User: The target is YbjN domain-containing protein from Gleimia hominis.
Target sequence: MSDLTVTFDRVKAAAQRLKWDFDVAEGEETLIAGFEDAFVTVPFQPEVLTCVTFDPNTAVPMDQFDAVAAWANQWNTTCLYGNAYAKVNEHAGNVALVTSAGVPIHEGATDAQLDSWLLTIVGACVHACAEFRAHRQAE
Starting binder sequence: MFRIRRLSYRVAASRLKKALRRLRKAAKEGDDEAMLDALNYLISFIGFWLYMIEQFPSFSDDDDPDYSEEDLKKILKALKRAQKRIAKKLKKR

Structure prediction before any mutation:
Amino acid sequence: MSDLTVTFDRVKAAAQRLKWDFDVAEGEETLIAGFEDAFVTVPFQPEVLTCVTFDPNTAVPMDQFDAVAAWANQWNTTCLYGNAYAKVNEHAGNVALVTSAGVPIHEGATDAQLDSWLLTIVGACVHACAEFRAHRQAE
Amino acid sequence: MFRIRRLSYRVAASRLKKALRRLRKAAKEGDDEAMLDALNYLISFIGFWLYMIEQFPSFSDDDDPDYSEEDLKKILKALKRAQKRIAKKLKKR
Repeated sequence: MSDLTVTFDRVKAAAQRLKWDFDVAEGEETLIAGFEDAFVTVPFQPEVLTCVTFDPNTAVPMDQFDAVAAWANQWNTTCLYGNAYAKVNEHAGNVALVTSAGVPIHEGATDAQLDSWLLTIVGACVHACAEFRAHRQAE
Repeated sequence: MFRIRRLSYRVAASRLKKALRRLRKAAKEGDDEAMLDALNYLISFIGFWLYMIEQFPSFSDDDDPDYSEEDLKKILKALKRAQKRIAKKLKKR
């Protein structure tokens, strides 16, 4: 039986096949990239591949935490995949939207599955960012 | 279709410089609301950049970066002071 174990090298190869332009935090086995001004991270672990994004354009003062959390909660009840949440940026002392999505990989994947999964988790995160930005502009 | 692009140390520095120019332009024009918007963005951008440095030390392996972690902390502190001042000024209007 061929070894379908997902390794970080295989995740890097998948991102290359998708023609993404990215950097690598090699010691943390994480892809680092951007979507517009948002930081896009793809940390690899043996059990789970995750995308987490941090969007400085969503930043609001601390007293608006509940508004961001309410939007995120509504988004989470209607979106197909992934999640959003309000996060205090401890360095900044303000609140921003964080988006995340993950896929279990412990059982392995083909290259086609891995390409599709990577596209899906990153796509879910950047889609949520774009929708929140559009919501903010409409207010 | 979304585009995933590098956010290298050099790219982040370029975006920071561009945002600082935006802040300076707003200050020169006396546009306090634009200044506050630029300050809030800058504070958040640097805050997430510092978070990235903490979480991914391997990401910042450039031997001669435009902005060191210590530079970013100093800039952030100054921006927070400016943000508080402008926010207070706008509340009086």
Every structure and outcome discussed here comes from a structure prediction model, not from an experiment. The first mutant carries R6→P and S8→N, both in the loop before the binder's helix 1. What do those residues do, and what happens?

Reply: R6 pairs backbone to backbone with the target's D21, lies against D21, F22 and D23, and forms a salt bridge with D23. S8 makes a backbone H-bond to D23. The mutant comes out level with the working design in the prediction, so the starting sequence stays. P6 keeps only contact with D21, while N8 rests on D23. The contacts don't explain why losing the salt bridge costs so little.

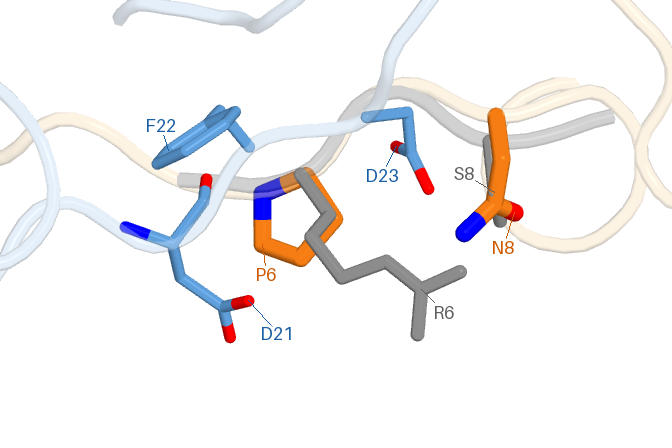
R6→P and S8→N beside the target's D21, F22 and D23, with the old side chains gray, the new ones orange and the target's residues blue. Throughout, dashed lines are the polar contacts of just the one model drawn; only those that persist from model to model count as bonds in the text.

User: Next, from the same start: R5→Y in that first loop, with I43→Y and M52→L in helix 2.

Reply: R5 pairs with the target's G34 through backbone only. I43 touches A92, and M52 sits among I32, F39, T41 and F54. Predicted binding is essentially unchanged, and the working design stays. Y5 keeps the G34 pairing and adds contact with G34, F35 and E36, plus a side-chain H-bond to E36's backbone. Y43 still touches A92, but L52 keeps only F39. Perhaps the gain at 5 offsets the loss at 52; the mutant can't separate them.

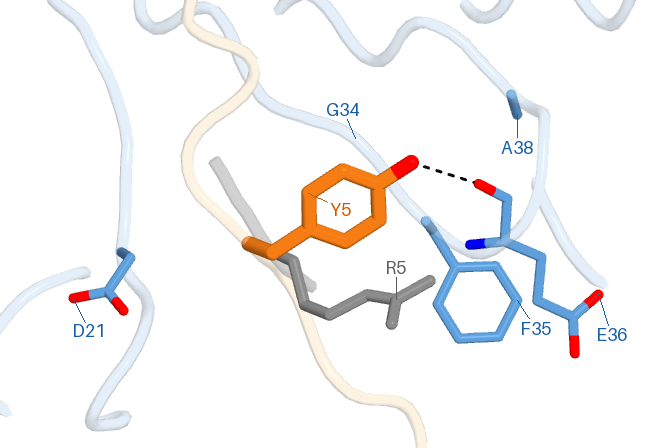
R5→Y beside the target's D21, G34, F35, E36 and A38.

User: What about L50→V and Y51→I in helix 2, with F56→H in the loop after it?

Reply: L50 rests on the target's H91 and Y51 on F54. F56 fills a patch made by A25, E28, T30, I32 and T41. By the model, this mutant is less likely to bind, so it is dropped. V50 still meets H91, I51 swaps F54 for H91, and H56 loses T41. Histidine is smaller and more polar than phenylalanine, which may suit that patch less well, though the other two mutations could contribute.

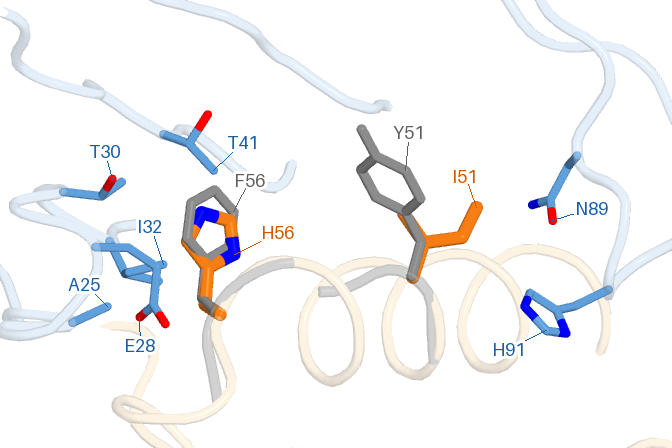
F56→H and Y51→I near the target's A25, E28, T30, I32, T41, N89 and H91.

User: And L50→Y with F56→R, again on the starting sequence?

Reply: The old contacts are the same: L50 on the target's H91, F56 across A25, E28, T30, I32 and T41. Predicted binding is far weaker, and the working design stands. The model no longer places the binder with confidence, so there are no new contacts to read. A likely factor is arginine's charge replacing an aromatic ring against a partly hydrophobic patch, but L50→Y came along too.

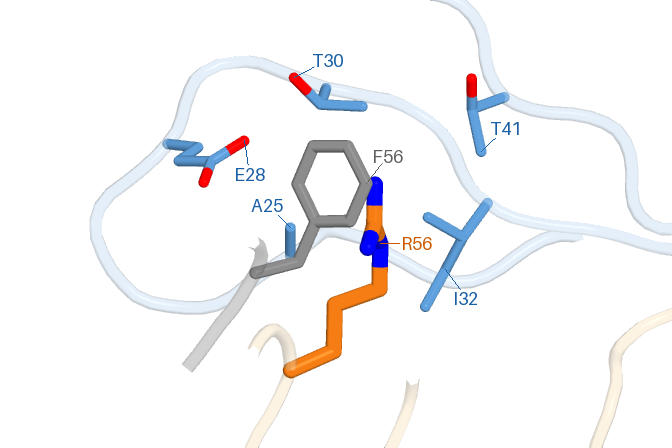
F56→R against the target's A25, E28, T30, I32 and T41.

User: Now R6→N in the first loop, I43→Y in helix 2 and P57→N in the loop after helix 2.

Reply: R6 has its backbone pairing with the target's D21 and its salt bridge with D23, I43 touches A92, and P57 leans on E28. This mutant falls far behind in the prediction and is not kept. Again the binder has no trustworthy placement, so the contacts can't say which mutation matters. I43→Y was also in the mutant that came out level, which makes it a less likely sole cause.

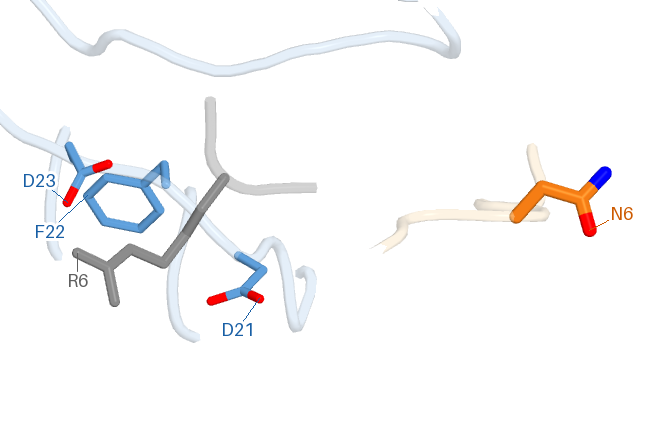
R6→N, laid onto the earlier design's pose, beside the target's D21, F22 and D23.

User: Try R15→H in helix 1, Y41→Q in helix 2 and F59→L in the loop after helix 2.

Reply: R15 forms a salt bridge with the target's D37 and an H-bond to E36's backbone. Y41 H-bonds to D37 and lies over D37, P56 and N57, while F59 touches D23, A25 and I32. There is no real change in the prediction, and the working design stays. H15 still H-bonds to D37, Q41 has no steady contact, and L59 keeps only I32. Elsewhere, S44 gains an H-bond to N94 and G47's backbone one to N89, which may make up for the losses.

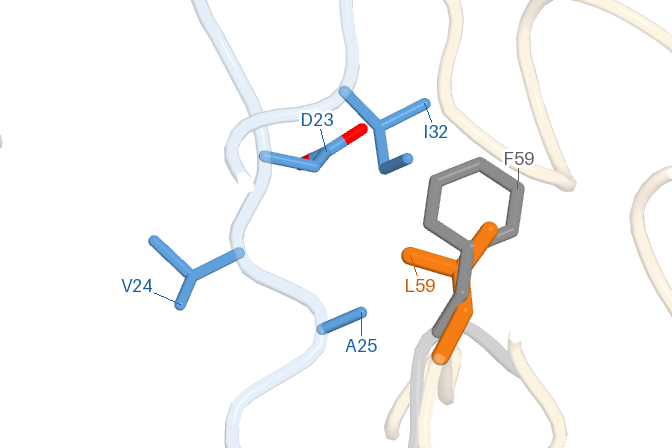
F59→L near the target's D23, V24, A25 and I32.

User: Then R5→Y once more, this time with F2→G, both in the first loop.

Reply: F2 spreads over the target's W20, F35, L119, V122, G123 and V126; R5 has only its backbone pairing with G34. This mutant comes out ahead in the prediction and becomes the new working design. G2 merely grazes F35 and E36. Y5 keeps the pairing, lies against G34, F35 and E36, and H-bonds to E36's backbone. A tyrosine can offer both a ring and a hydroxyl here, which probably helps, but the contacts don't explain why losing F2 is tolerated, and neither mutation was tested alone.

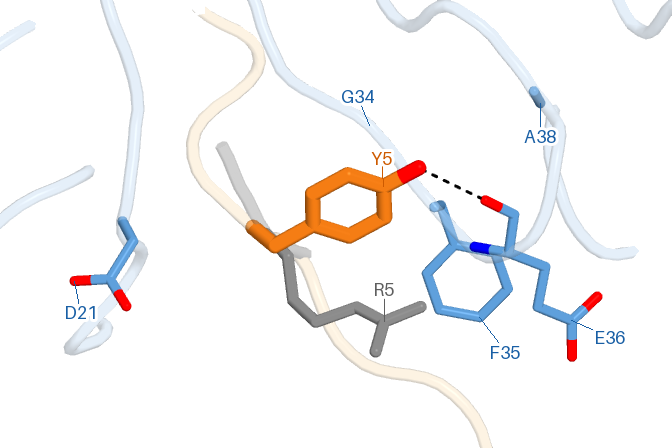
R5→Y beside the target's D21, G34, F35, E36 and A38.

User: On that new working design, what do I4→V in the first loop, R15→F in helix 1 and L50→F in helix 2 do?

Reply: I4 rests on the target's W20 and F35. R15 holds D37 by a salt bridge and an H-bond to its backbone, and L50 meets H91. The mutant is far less likely to bind, by the model, and is set aside. V4 has no steady contact, F15 lies on D37, F39 and P56, and F50 still meets H91. Y5 also loses F35 and its H-bond to E36. Valine, being smaller, may not reach W20 and F35, though the other mutations cloud this.

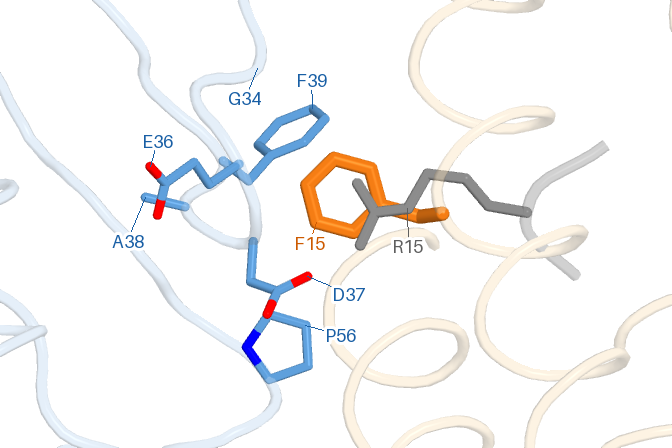
R15→F near the target's G34, E36, D37, A38, F39 and P56.

User: Next come three methionines in helix 2: S44→M, W49→M and Y51→M.

Reply: S44 touches the target's P56 and makes a backbone H-bond to N89, W49 only brushes F39, and Y51 lies against F54. Predicted binding is stronger, and all three mutations are carried forward. M44 now reaches P56, A59, N89, A92, N94, V95 and A96, M49 settles on F39, and M51 keeps F54. Methionine is long, flexible and hydrophobic, so M44's wide new contact is a plausible source of the gain, but the three mutations are not separated.

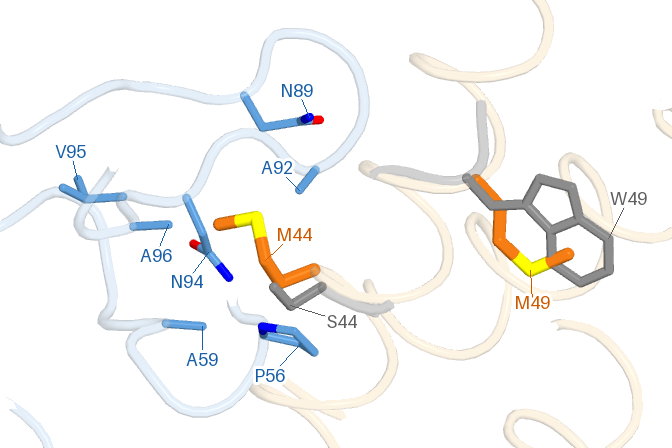
S44→M and W49→M, with the target's P56, A59, N89, A92, N94, V95 and A96.

User: From there, R6→K in the first loop, A13→V in helix 1 and S58→V in the loop after helix 2?

Reply: R6 still pairs with the target's D21 and bridges to D23. A13 touches nothing steadily, and S58 just grazes V24 and A25. The mutant is on a par with the working design in the prediction, so nothing changes hands. K6 keeps the backbone pairing and its contacts with D21, F22 and D23, but not the modelled salt bridge. V13 stays out of contact and V58 rests on A25. Lysine retains the positive charge beside two aspartates, which may be why the swap is tolerated.

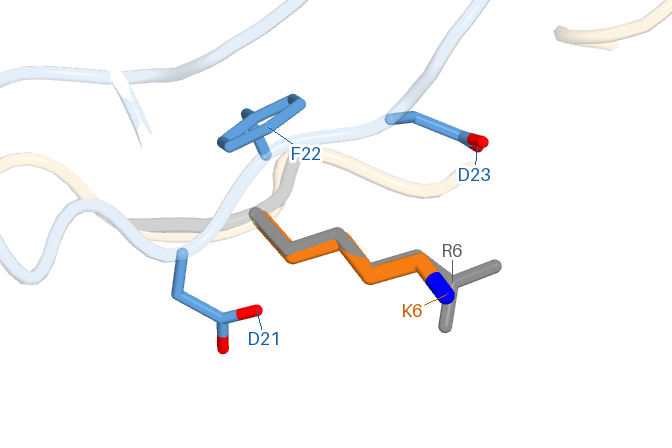
R6→K beside the target's D21, F22 and D23.

User: What of L7→M and S8→N, neighbors in the first loop?

Reply: L7 sits on the target's A33, G34 and F39, and S8 only skims D23. Predicted binding holds steady, and the working design is kept. M7 covers the same three residues and N8 still skims D23. Leucine and methionine are both hydrophobic and similar in size, so an even result is reasonable.

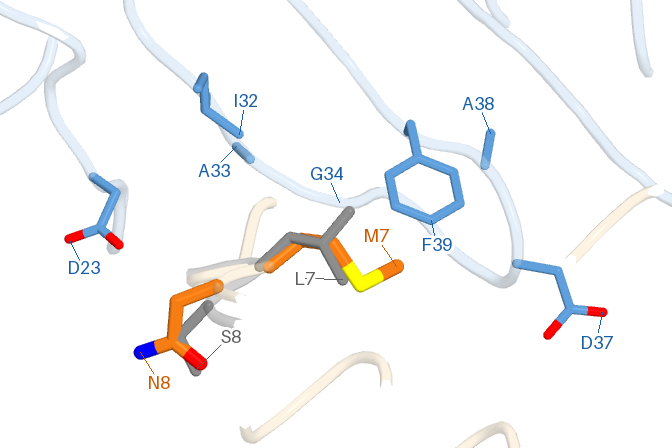
L7→M and S8→N near the target's D23, I32, A33, G34, D37, A38 and F39.

User: And Y5→E, R6→H and L7→E, all in that loop?

Reply: Y5 lies against the target's G34, F35 and E36 and H-bonds to E36's backbone. R6 pairs with D21 and bridges to D23, and L7 covers A33, G34 and F39. This one drops far behind in the prediction and is rejected. E5 keeps only its backbone pairing with G34, H6 loses F22 and D23, and E7 loses G34. Glutamate brings negative charge toward acidic E36 at one position and hydrophobic A33 and F39 at another, a likely mismatch, though the shares can't be divided.

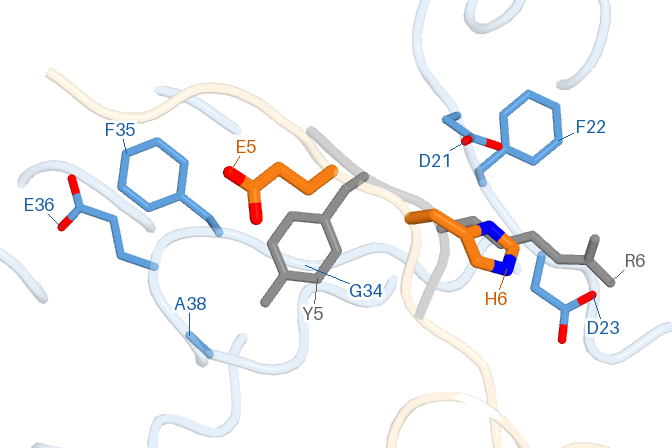
Y5→E and R6→H beside the target's D21, F22, D23, G34, F35, E36 and A38.

User: Now R3→W and I4→R in the first loop, plus M52→L in helix 2.

Reply: R3 barely meets the target's G34 and F35, I4 rests on W20 and F35, and M52 touches I32, F39 and T41. Predicted binding is weaker, and the mutant is dropped. W3 adds nothing steady, R4 only grazes D21 and G34, and L52 keeps just F39. A charged arginine probably suits the aromatic pair W20 and F35 less well than isoleucine, but L52's lost contacts may matter too.

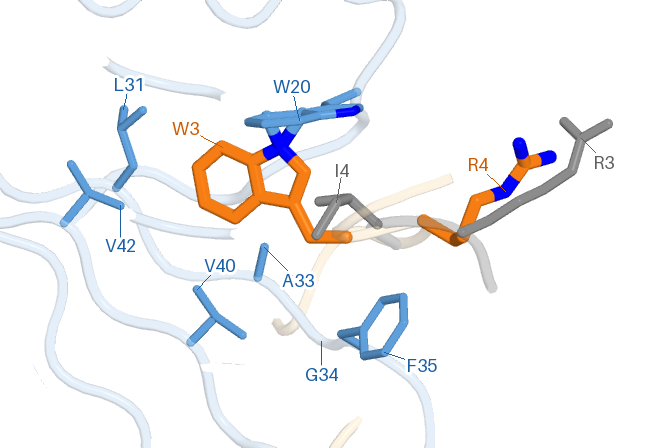
I4→R and R3→W near the target's W20, L31, A33, G34, F35, V40 and V42.

User: Next, R6→K in the first loop, M35→Q in helix 2 and F56→Y in the loop after it.

Reply: R6 has its usual contacts with the target's D21, F22 and D23, M35 has none that is steady, and F56 covers A25, E28, T30, I32 and T41. The prediction hardly moves, and the working design stays. K6 again loses only the salt bridge, Q35 remains out of contact, and Y56 gives up T41 but keeps the rest. Tyrosine preserves the aromatic ring, which may be what this patch needs.

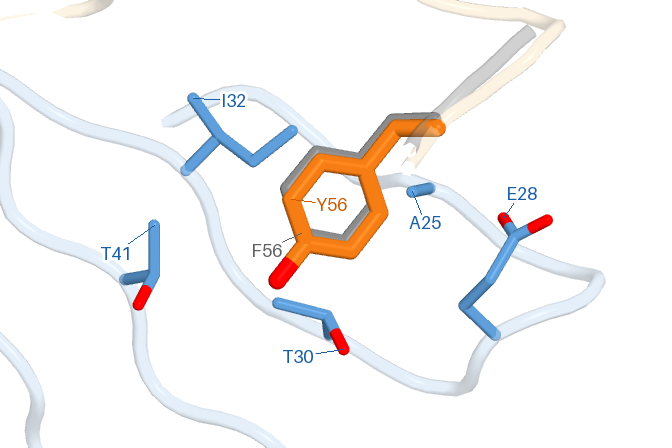
F56→Y against the target's A25, E28, T30, I32 and T41.

User: Then D37→E in helix 2 and P57→G in the loop after it?

Reply: The binder's D37 has no steady contact, and P57 only skims the target's E28. Even so, the mutant is far less likely to bind, by the model, and is discarded. E37 still touches nothing and G57 loses E28. So slight a contact doesn't account for so large a drop. Glycine is much more flexible than proline, so a looser loop is one possible reason.

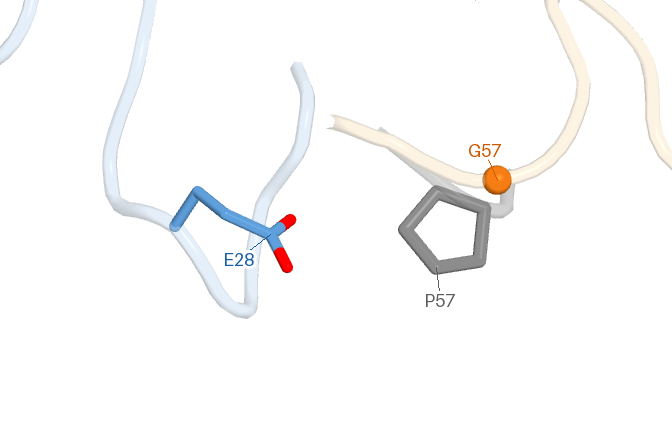
P57→G beside the target's E28.

User: What about R15→I in helix 1 with F56→Y in the loop after helix 2?

Reply: R15 bridges to the target's D37 and H-bonds to its backbone; F56 covers A25, E28, T30, I32 and T41. The two designs are neck and neck in the prediction, and the working design stays. I15 only grazes D37, while Y56 holds all five of F56's contacts. The pairing with D37 seems dispensable, perhaps because the interface is broad.

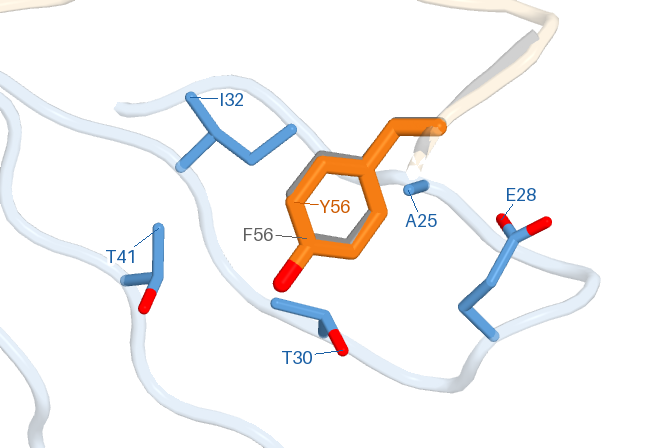
F56→Y against the target's A25, E28, T30, I32 and T41.

User: And R15→Y in helix 1, I43→V in helix 2 and F56→V in the following loop?

Reply: R15 holds the target's D37, I43 touches A92, and F56 covers the same five-residue patch. Predicted binding is far weaker, so the mutant is refused. Y15 has no steady contact, V43 still meets A92, and V56 keeps only E28 and I32. Valine is small and has no ring, so it probably fills the patch poorly, though three mutations came together.

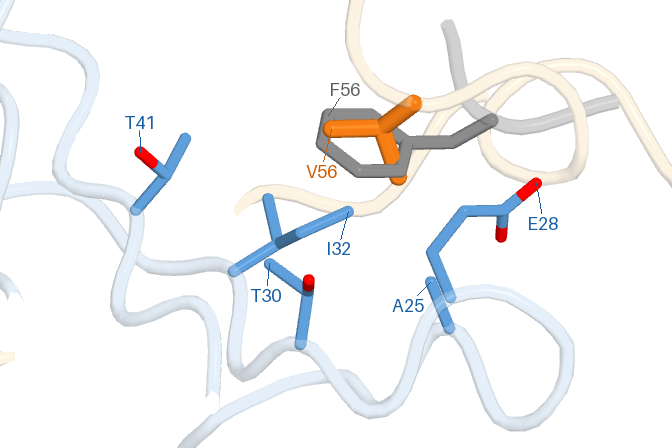
F56→V against the target's A25, E28, T30, I32 and T41.

User: Now just R6→K and F56→Y together.

Reply: R6 pairs with the target's D21 and bridges to D23, and F56 fills its patch. The mutant ranks about even with the working design in the prediction, which is left as it is. K6 loses the salt bridge but keeps its other contacts, and Y56 loses only T41. Both swaps preserve the basic character, a positive charge and an aromatic ring, which fits the even result.

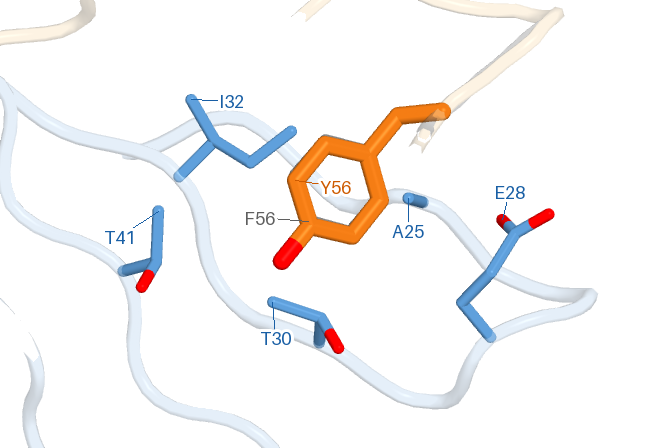
F56→Y against the target's A25, E28, T30, I32 and T41.

User: Which design stands at the end, and what does this target want from a binder?

Reply: The best is the working design with F2→G, R5→Y, S44→M, W49→M and Y51→M, which is far more likely to bind than the start, by the model.
Final sequence: MGRIYRLSYRVAASRLKKALRRLRKAAKEGDDEAMLDALNYLIMFIGFMLMMIEQFPSFSDDDDPDYSEEDLKKILKALKRAQKRIAKKLKKR

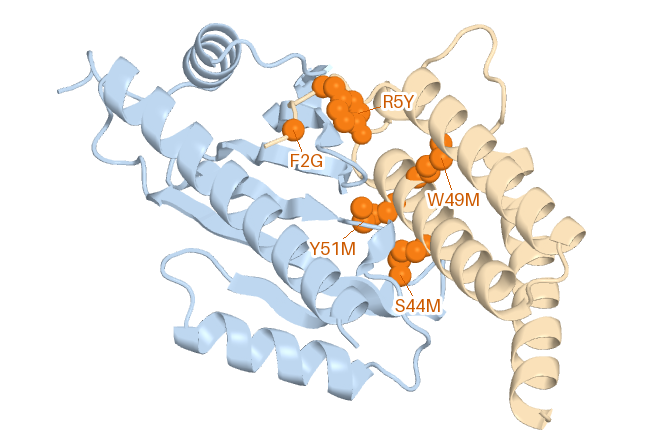
The whole final complex, with the target pale blue, the binder pale orange and the side chains that differ from the start shown as orange spheres.

The predictions favor a hydrophobic helix 2 flanked by two well-fitted loops. In helix 2, methionine at 44 spreads over the target's P56, A59 and N89 to A96 region, with M49 on F39 and M51 on F54; these three were only tested together. L50 is best left alone, since V, Y and F there all appeared in losing mutants, never by themselves.

In the first loop, the favored residues are tyrosine at 5, against G34, F35 and E36; isoleucine at 4, on W20 and F35; and a hydrophobic side chain at 7, on A33 and F39, where leucine and methionine do equally well. Arginine or lysine at 6 suits acidic D21 and D23, though proline also came out level, so the charge is not strictly required. R15 looks replaceable, since H and I were tolerated in company.

After helix 2, position 56 wants a large aromatic: F and Y rank alike, while H, R and V all sat in weaker mutants. P57 seems worth keeping, because both mutants that lost it fell far behind, although each carried other mutations. What to avoid is charge on the hydrophobic patches, especially glutamate in the first loop or arginine at 4 or 56, and small side chains where a large one fills the surface.